Biochemist: The target is an HPr domain-containing protein from Bacillaceae: MEKMVVFQIPSVGLSLQRIIEFVQLNTLFQSEIYLIKNKQRFNAKSITSIVSVVFTSKKEEEFIISVKGQNAEKDINKIIDFFGNNKLRIQ

The starting binder is: MSLREILKLARALRRIIRAFLRSGGGGSNASAISTLIALVAAFLELYLAAKEEEDEDEELRKELQKEFNEIEKDIDEILRRYRRSQ

Co-folded model of the target and the binder:
């Protein structure tokens, strides 16, 4: 099962501490977590992948966060809670 | 690795990034920018490992947060210069 949500980089940017917290959250899930940008999938459990995607993106740029696994609905809800609903759109 | 050692690494990384900025960093040198991004990522992996082993020095945590903020600011400036040169 795969669930998706659109994430927008905040206008103030996304801090290194926030990136760390996101990766730490994702590593707790059994689900596969990806950032999708320009039809490329980046492993959201990898700090290298996430730092590379975020640093090369502009503020307010959007990505898709994809959650794939048996617990995908539960796990994507935790990701939505982590970012707050103001920065995400449900697909 | 201790949080005190991580703080020393953060300061060293910040000095490298600042030296890159002083040399006119962020021009058309995509390879150098990719290397700096890889260094930041490697540093963050070391920090994550150390954070799980060591909990309780609030002063060190505050100093680390200050270094994180400065690294973020300097990286943002490097990327801004790179984008302008494109």
């Amino acid at each position: 099962m795969e669930k998706m949500v659109v994430f927008q980089i905040p206008s103030v940017g996304l801090s290194l501490q926030r990136i760390i917290e996101f990766v730490q959250l994702n590593t707790l899930f059994q689900s596969e977590i990806y950032l999708i940008k320009n039809k490329q999938r980046f492993n959201a459990k990898s700090i290298t992948s996430i730092v590379s995607v975020v640093f090369t993106s502009k503020k307010e740029e959007e990505f898709i966060i994809s959650v794939k696994g048996q617990n995908a609905e539960k796990d994507i809800n935790k990701i939505i809670d982590f970012f707050g609903n103001n920065k995400l759109r449900i697909q | 690795m201790s949080l005190r050692e991580i703080l020393k690494l953060a300061r060293a990384l910040r000095r490298i990034i600042r030296a890159f900025l002083r040399s006119g960093g962020g021009g058309s040198n995509a390879s150098a920018i990719s290397t700096l991004i890889a260094l930041v990522a490697a540093f963050l992996e070391l920090y994550l490992a150390a954070k799980e082993e060591e909990d309780e020095d609030e002063e060190l945590r505050k100093e680390l947060q200050k270094e994180f903020n400065e690294i973020e600011k300097d990286i943002d400036e490097i990327l801004r210069r790179y984008r302008r040169s494109q």

Structural biologist: All the structures and effects here are a model's predictions, plausible but not measured.

Biochemist: What does changing the binder's phenylalanine 68 to serine do?

Structural biologist: Predicted binding is weaker. Neither this mutant nor the starting binder docks reliably, so contacts cannot explain why.

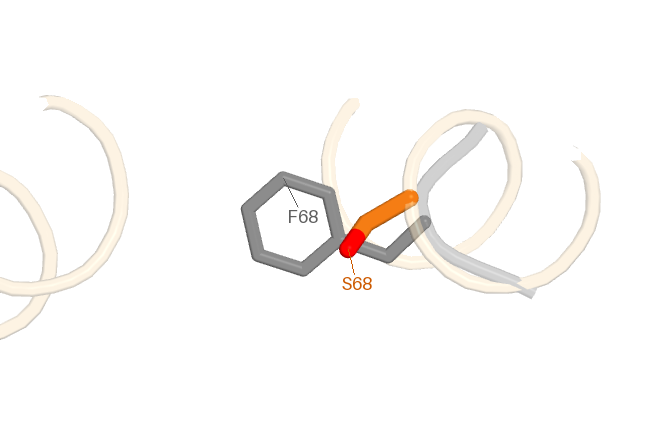
Phenylalanine 68 to serine, with the old side chain gray and the new orange; target residues, blue in close-ups, are too distant to appear. The close-ups each come from a single predicted structure, whose polar contacts are dashed; the text counts only contacts that most of the models share.

Biochemist: And tyrosine 47 to phenylalanine?

Structural biologist: That weakens predicted binding too. The ring loses its hydroxyl, and the binder's placement remains uncertain.

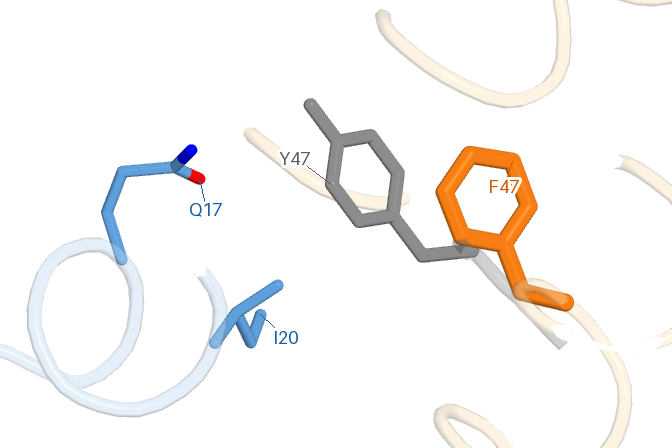
Tyrosine 47 to phenylalanine, with target Gln17 and Ile20.

Biochemist: What about leucine 44 to tryptophan with glutamine 65 to leucine?

Structural biologist: This mutant is predicted to bind more weakly than the start. There is no dependable interface to inspect, and neither mutation can be singled out.

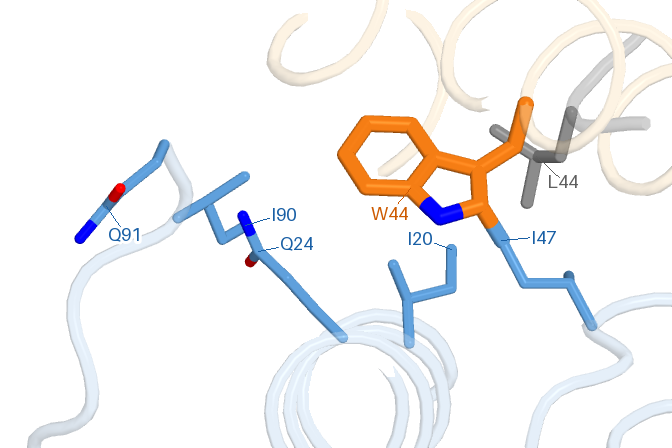
Leucine 44 to tryptophan, near target Ile20, Gln24 and Ile47.

Biochemist: Leucine 48 to glutamine, plus glutamate 72 to aspartate?

Structural biologist: Again, computed binding is weaker. One side chain turns polar and the other shortens, with no trustworthy contacts to interpret.

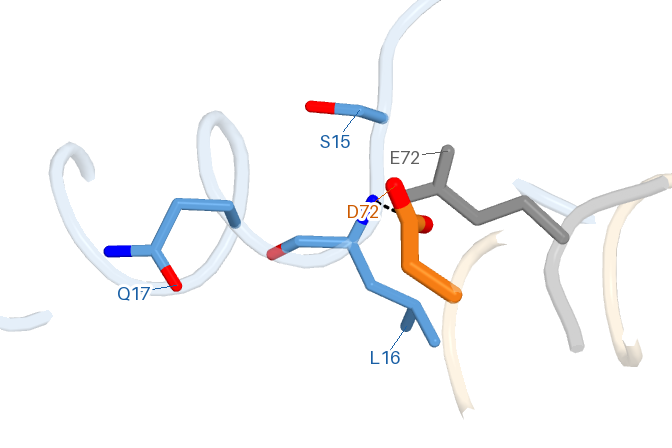
Glutamate 72 to aspartate, with target Ser15, Leu16 and Gln17.

Biochemist: How does lysine 51 to glutamate fare?

Structural biologist: Predicted binding is essentially unchanged. Reversing this charge on helix 2 leaves the docking unresolved, and the mutation is not kept.

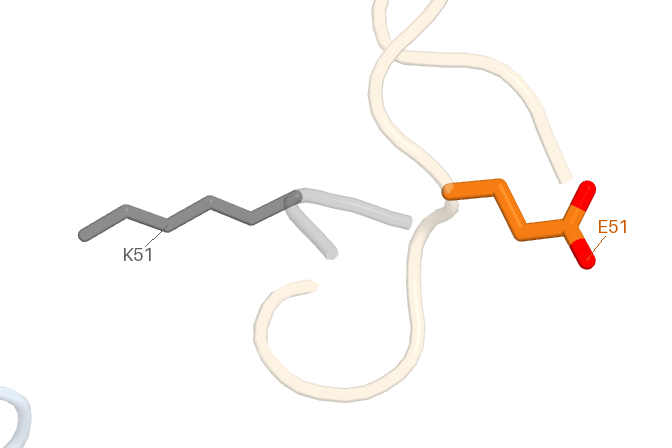
Lysine 51 to glutamate, with no target residue close enough to show.

Biochemist: And leucine 44 to valine with isoleucine 75 to phenylalanine?

Structural biologist: Modelled binding stays about level, still without a clear placement. The starting binder remains the current lead.

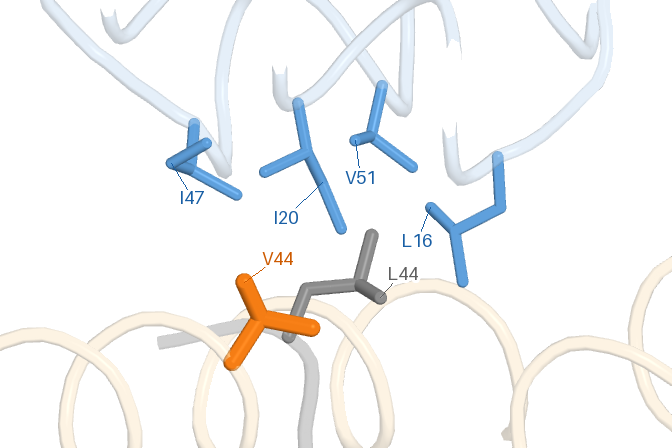
Leucine 44 to valine, with target Leu16, Ile20, Ile47 and Val51.

Biochemist: What about leucine 79 to arginine?

Structural biologist: Predicted binding is stronger, and this becomes the current lead. The binder now has a defined position, where Arg79 on helix 3 hydrogen-bonds to the backbone of target Leu14 and rests against target Phe55. Arginine probably suits this spot because its tip donates hydrogen bonds while its long stem can lie along an aromatic ring.

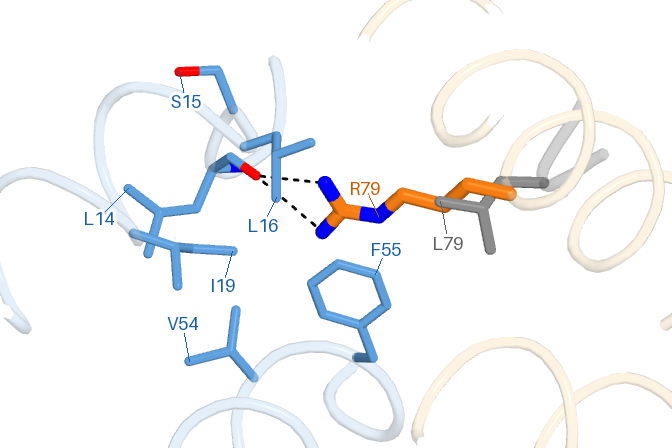
Leucine 79 to arginine, near target Leu14, Val54 and Phe55.

Biochemist: On that background, alanine 41 to arginine with phenylalanine 43 to tyrosine?

Structural biologist: Expected binding is far weaker. In the current lead, Ala41 grazes target Ile47 and Thr48, and Phe43 lies against target Leu16 and Ile20. The mutant no longer docks reliably. A bulky charge or an added hydroxyl could suit this largely hydrophobic surface poorly.

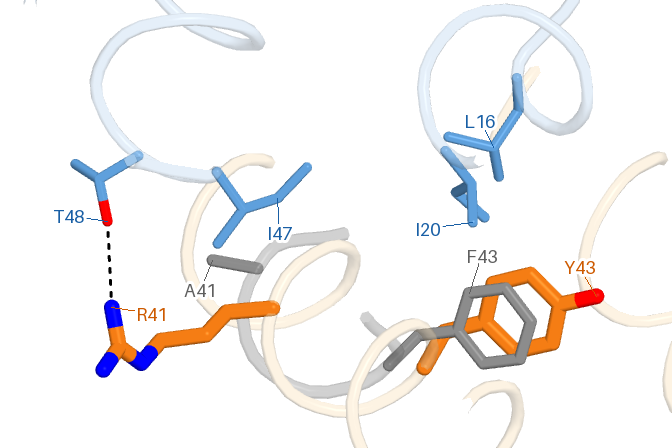
Alanine 41 to arginine and phenylalanine 43 to tyrosine, with target Leu16, Ile20, Ile47 and Thr48.

Biochemist: How about leucine 36 to valine?

Structural biologist: It strengthens predicted binding and joins the current lead. Both side chains meet target Phe55 from helix 2, while binder Tyr82 gains contact with target Thr56. The smaller residue may let the helices settle differently.

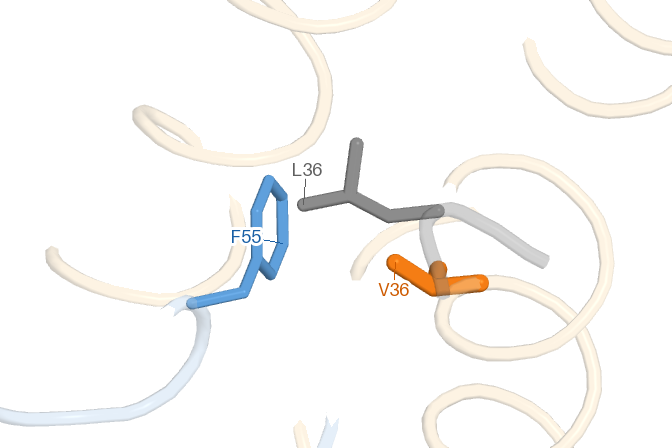
Leucine 36 to valine, with target Phe55.

Biochemist: And arginine 79 to isoleucine?

Structural biologist: Binding is predicted to be much weaker. In the current lead, Arg79 touches target Phe55 and hydrogen-bonds to the target backbone at Leu14, Val54 and Phe55. Isoleucine's side chain cannot make those bonds, which may be why the placement becomes uncertain.

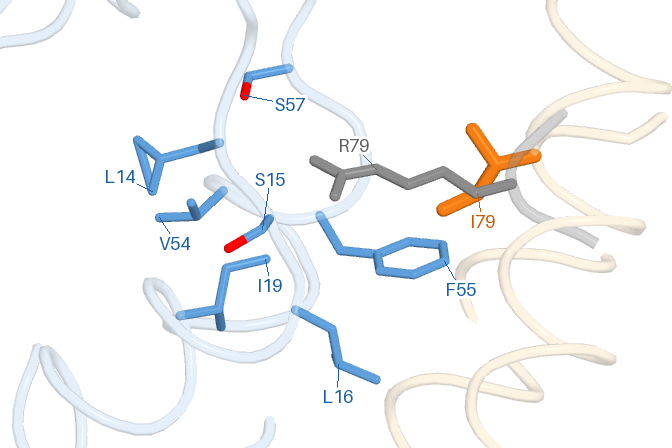
Arginine 79 to isoleucine, near target Leu14, Val54 and Phe55.

Biochemist: What does leucine 44 to phenylalanine do?

Structural biologist: Modelled binding weakens sharply. Binder Leu44 nestles against target Ile20 and Ile47, whereas the mutant has no convincing fit. The ring is hydrophobic too, but is probably too large or rigid here.

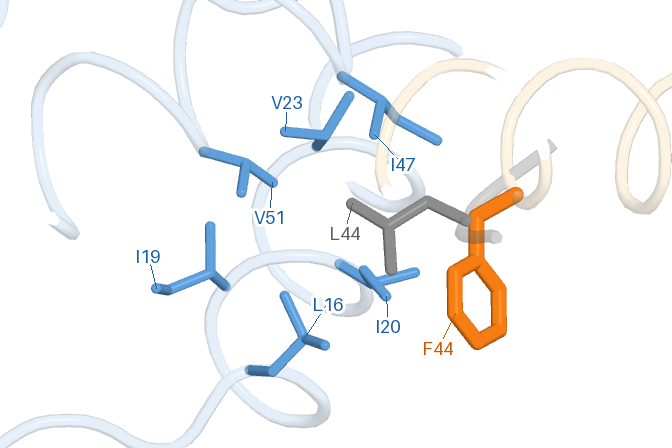
Leucine 44 to phenylalanine, near target Leu16, Ile20 and Ile47.

Biochemist: Phenylalanine 43 to isoleucine, together with lysine 51 to glutamine?

Structural biologist: The prediction is far weaker binding, with no reliable docking. In the current lead, Phe43 only brushes target Leu16, and Lys51 hardly reaches target Gln24. Such light contacts do not explain the loss.

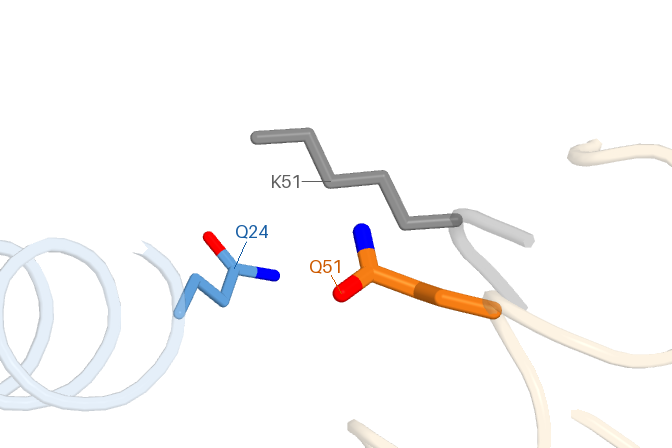
Lysine 51 to glutamine, with target Gln24.

Biochemist: What about arginine 79 to lysine?

Structural biologist: Predicted binding weakens greatly, and the defined placement is lost. Positive charge alone seems insufficient: lysine's single amine probably cannot bridge the target backbone at Leu14, Val54 and Phe55 as arginine's broad tip does.

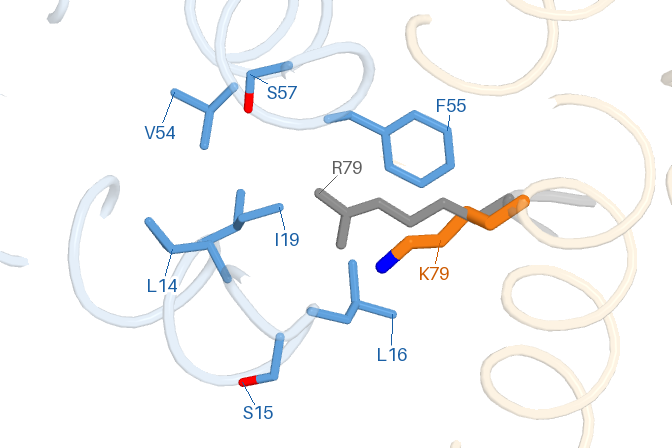
Arginine 79 to lysine, near target Leu14, Val54 and Phe55.

Biochemist: And alanine 41 to valine with tyrosine 82 to lysine?

Structural biologist: Computed binding is much weaker, and the docking is unresolved. Binder Ala41 skims target Ile47, Thr48 and Val51, so valine may crowd them. Lysine also replaces the ring that meets target Thr56, so either mutation could be responsible.

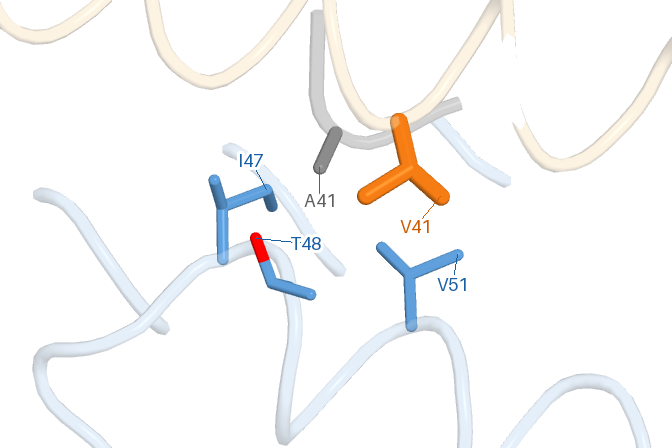
Alanine 41 to valine, with target Ile47, Thr48 and Val51.

Biochemist: How does isoleucine 78 to tyrosine fare?

Structural biologist: Stronger predicted binding makes this the current lead. Neither side chain steadily touches the target, so the effect looks indirect. Binder Ile37 gains target Phe55, and binder Val40 and Leu44 gain target Leu16. Meanwhile Val40 leaves target Val51, and binder Tyr82 leaves target Thr56.

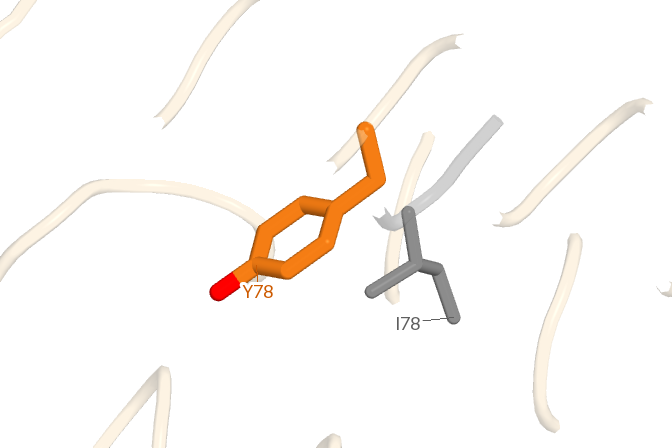
Isoleucine 78 to tyrosine, with no target residue close enough to show.

Biochemist: And leucine 44 to alanine?

Structural biologist: Expected binding is weaker. Alanine keeps target Ile20 and Ile47 but loses Leu16, suggesting it is too short. Binder Ile37 and Ala41 also lose contacts, and gains at binder Ile33, Val40 and Phe43 apparently do not compensate.

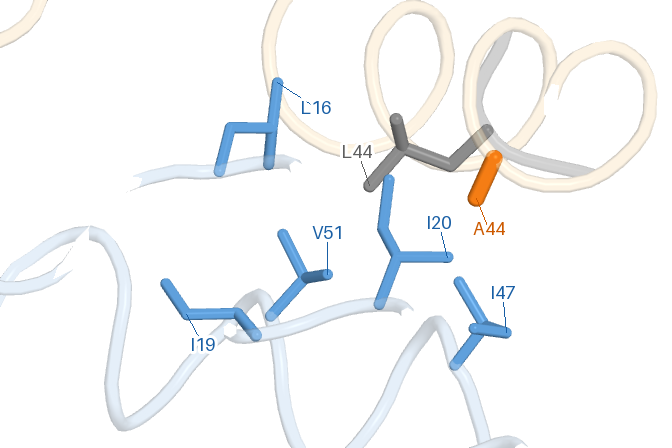
Leucine 44 to alanine, near target Leu16, Ile20 and Ile47.

Biochemist: What does lysine 51 to serine do?

Structural biologist: It makes modelled binding far weaker and the placement uncertain. Binder Lys51 only grazes target Gln17 and Gln24, too little to explain this.

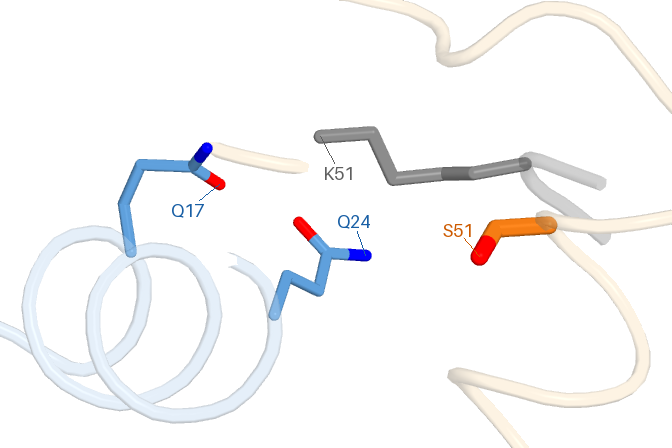
Lysine 51 to serine, with target Gln17 and Gln24.

Biochemist: Leucine 48 to isoleucine, with isoleucine 75 to valine?

Structural biologist: Predicted binding is stronger, and both are kept. Binder residue 48 trades target Gln24 for Ile20 and Ile47, plausibly a better hydrophobic match, while residue 75 retains target Leu16 and Phe55. Neither mutation can take sole credit.

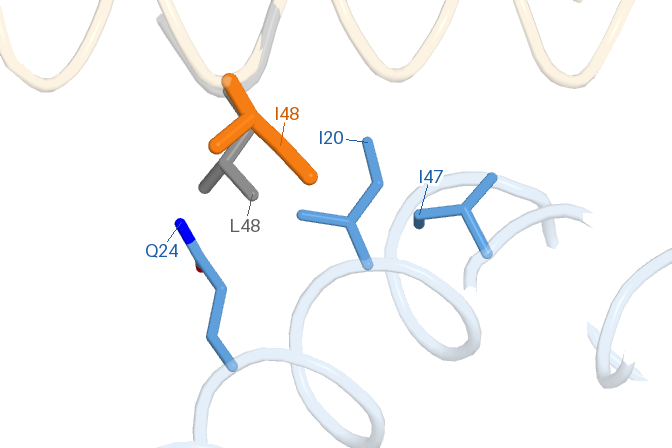
Leucine 48 to isoleucine, with target Ile20, Gln24 and Ile47.

Biochemist: Which design is best overall?

Structural biologist: That mutant, with a confident interface and far stronger predicted binding than the start. It carries Val36, Ile48, Val75, Tyr78 and Arg79: MSLREILKLARALRRIIRAFLRSGGGGSNASAISTVIALVAAFLELYIAAKEEEDEDEELRKELQKEFNEIEKDVDEYRRRYRRSQ

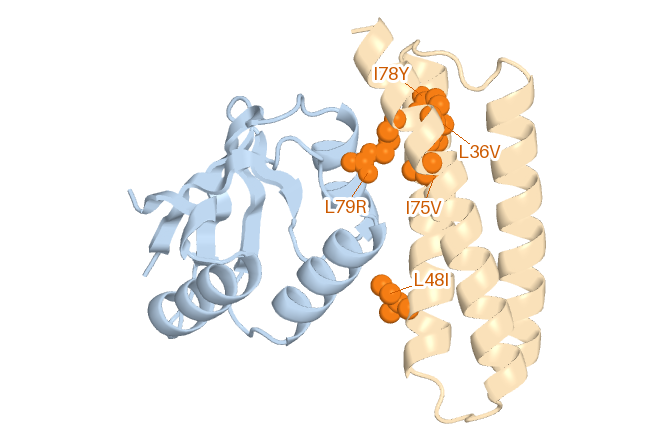
The final complex, with the target pale blue, the binder pale orange and the mutated side chains as orange spheres.

Biochemist: So what does this target want?

Structural biologist: The predictions favor a hydrophobic face over target Leu16, Ile20, Ile47, Val51 and Phe55. Binder helix 2 supplies Ile37, Val40, Leu44, Tyr47 and Ile48, and helix 3 adds Phe68 and Val75. Binder Arg79 and Glu72 hydrogen-bond to the target backbone at Leu14 and Leu16, respectively. Binder Arg83 lies near target Lys59, a possible repulsion that remains untested.

In the binder, the predictions favor arginine over lysine, leucine or isoleucine at 79, and leucine over an aromatic ring or alanine at 44. They argue against serine at 51 and, more tentatively because the evidence comes from paired mutations, against enlarging Ala41 or replacing Phe43.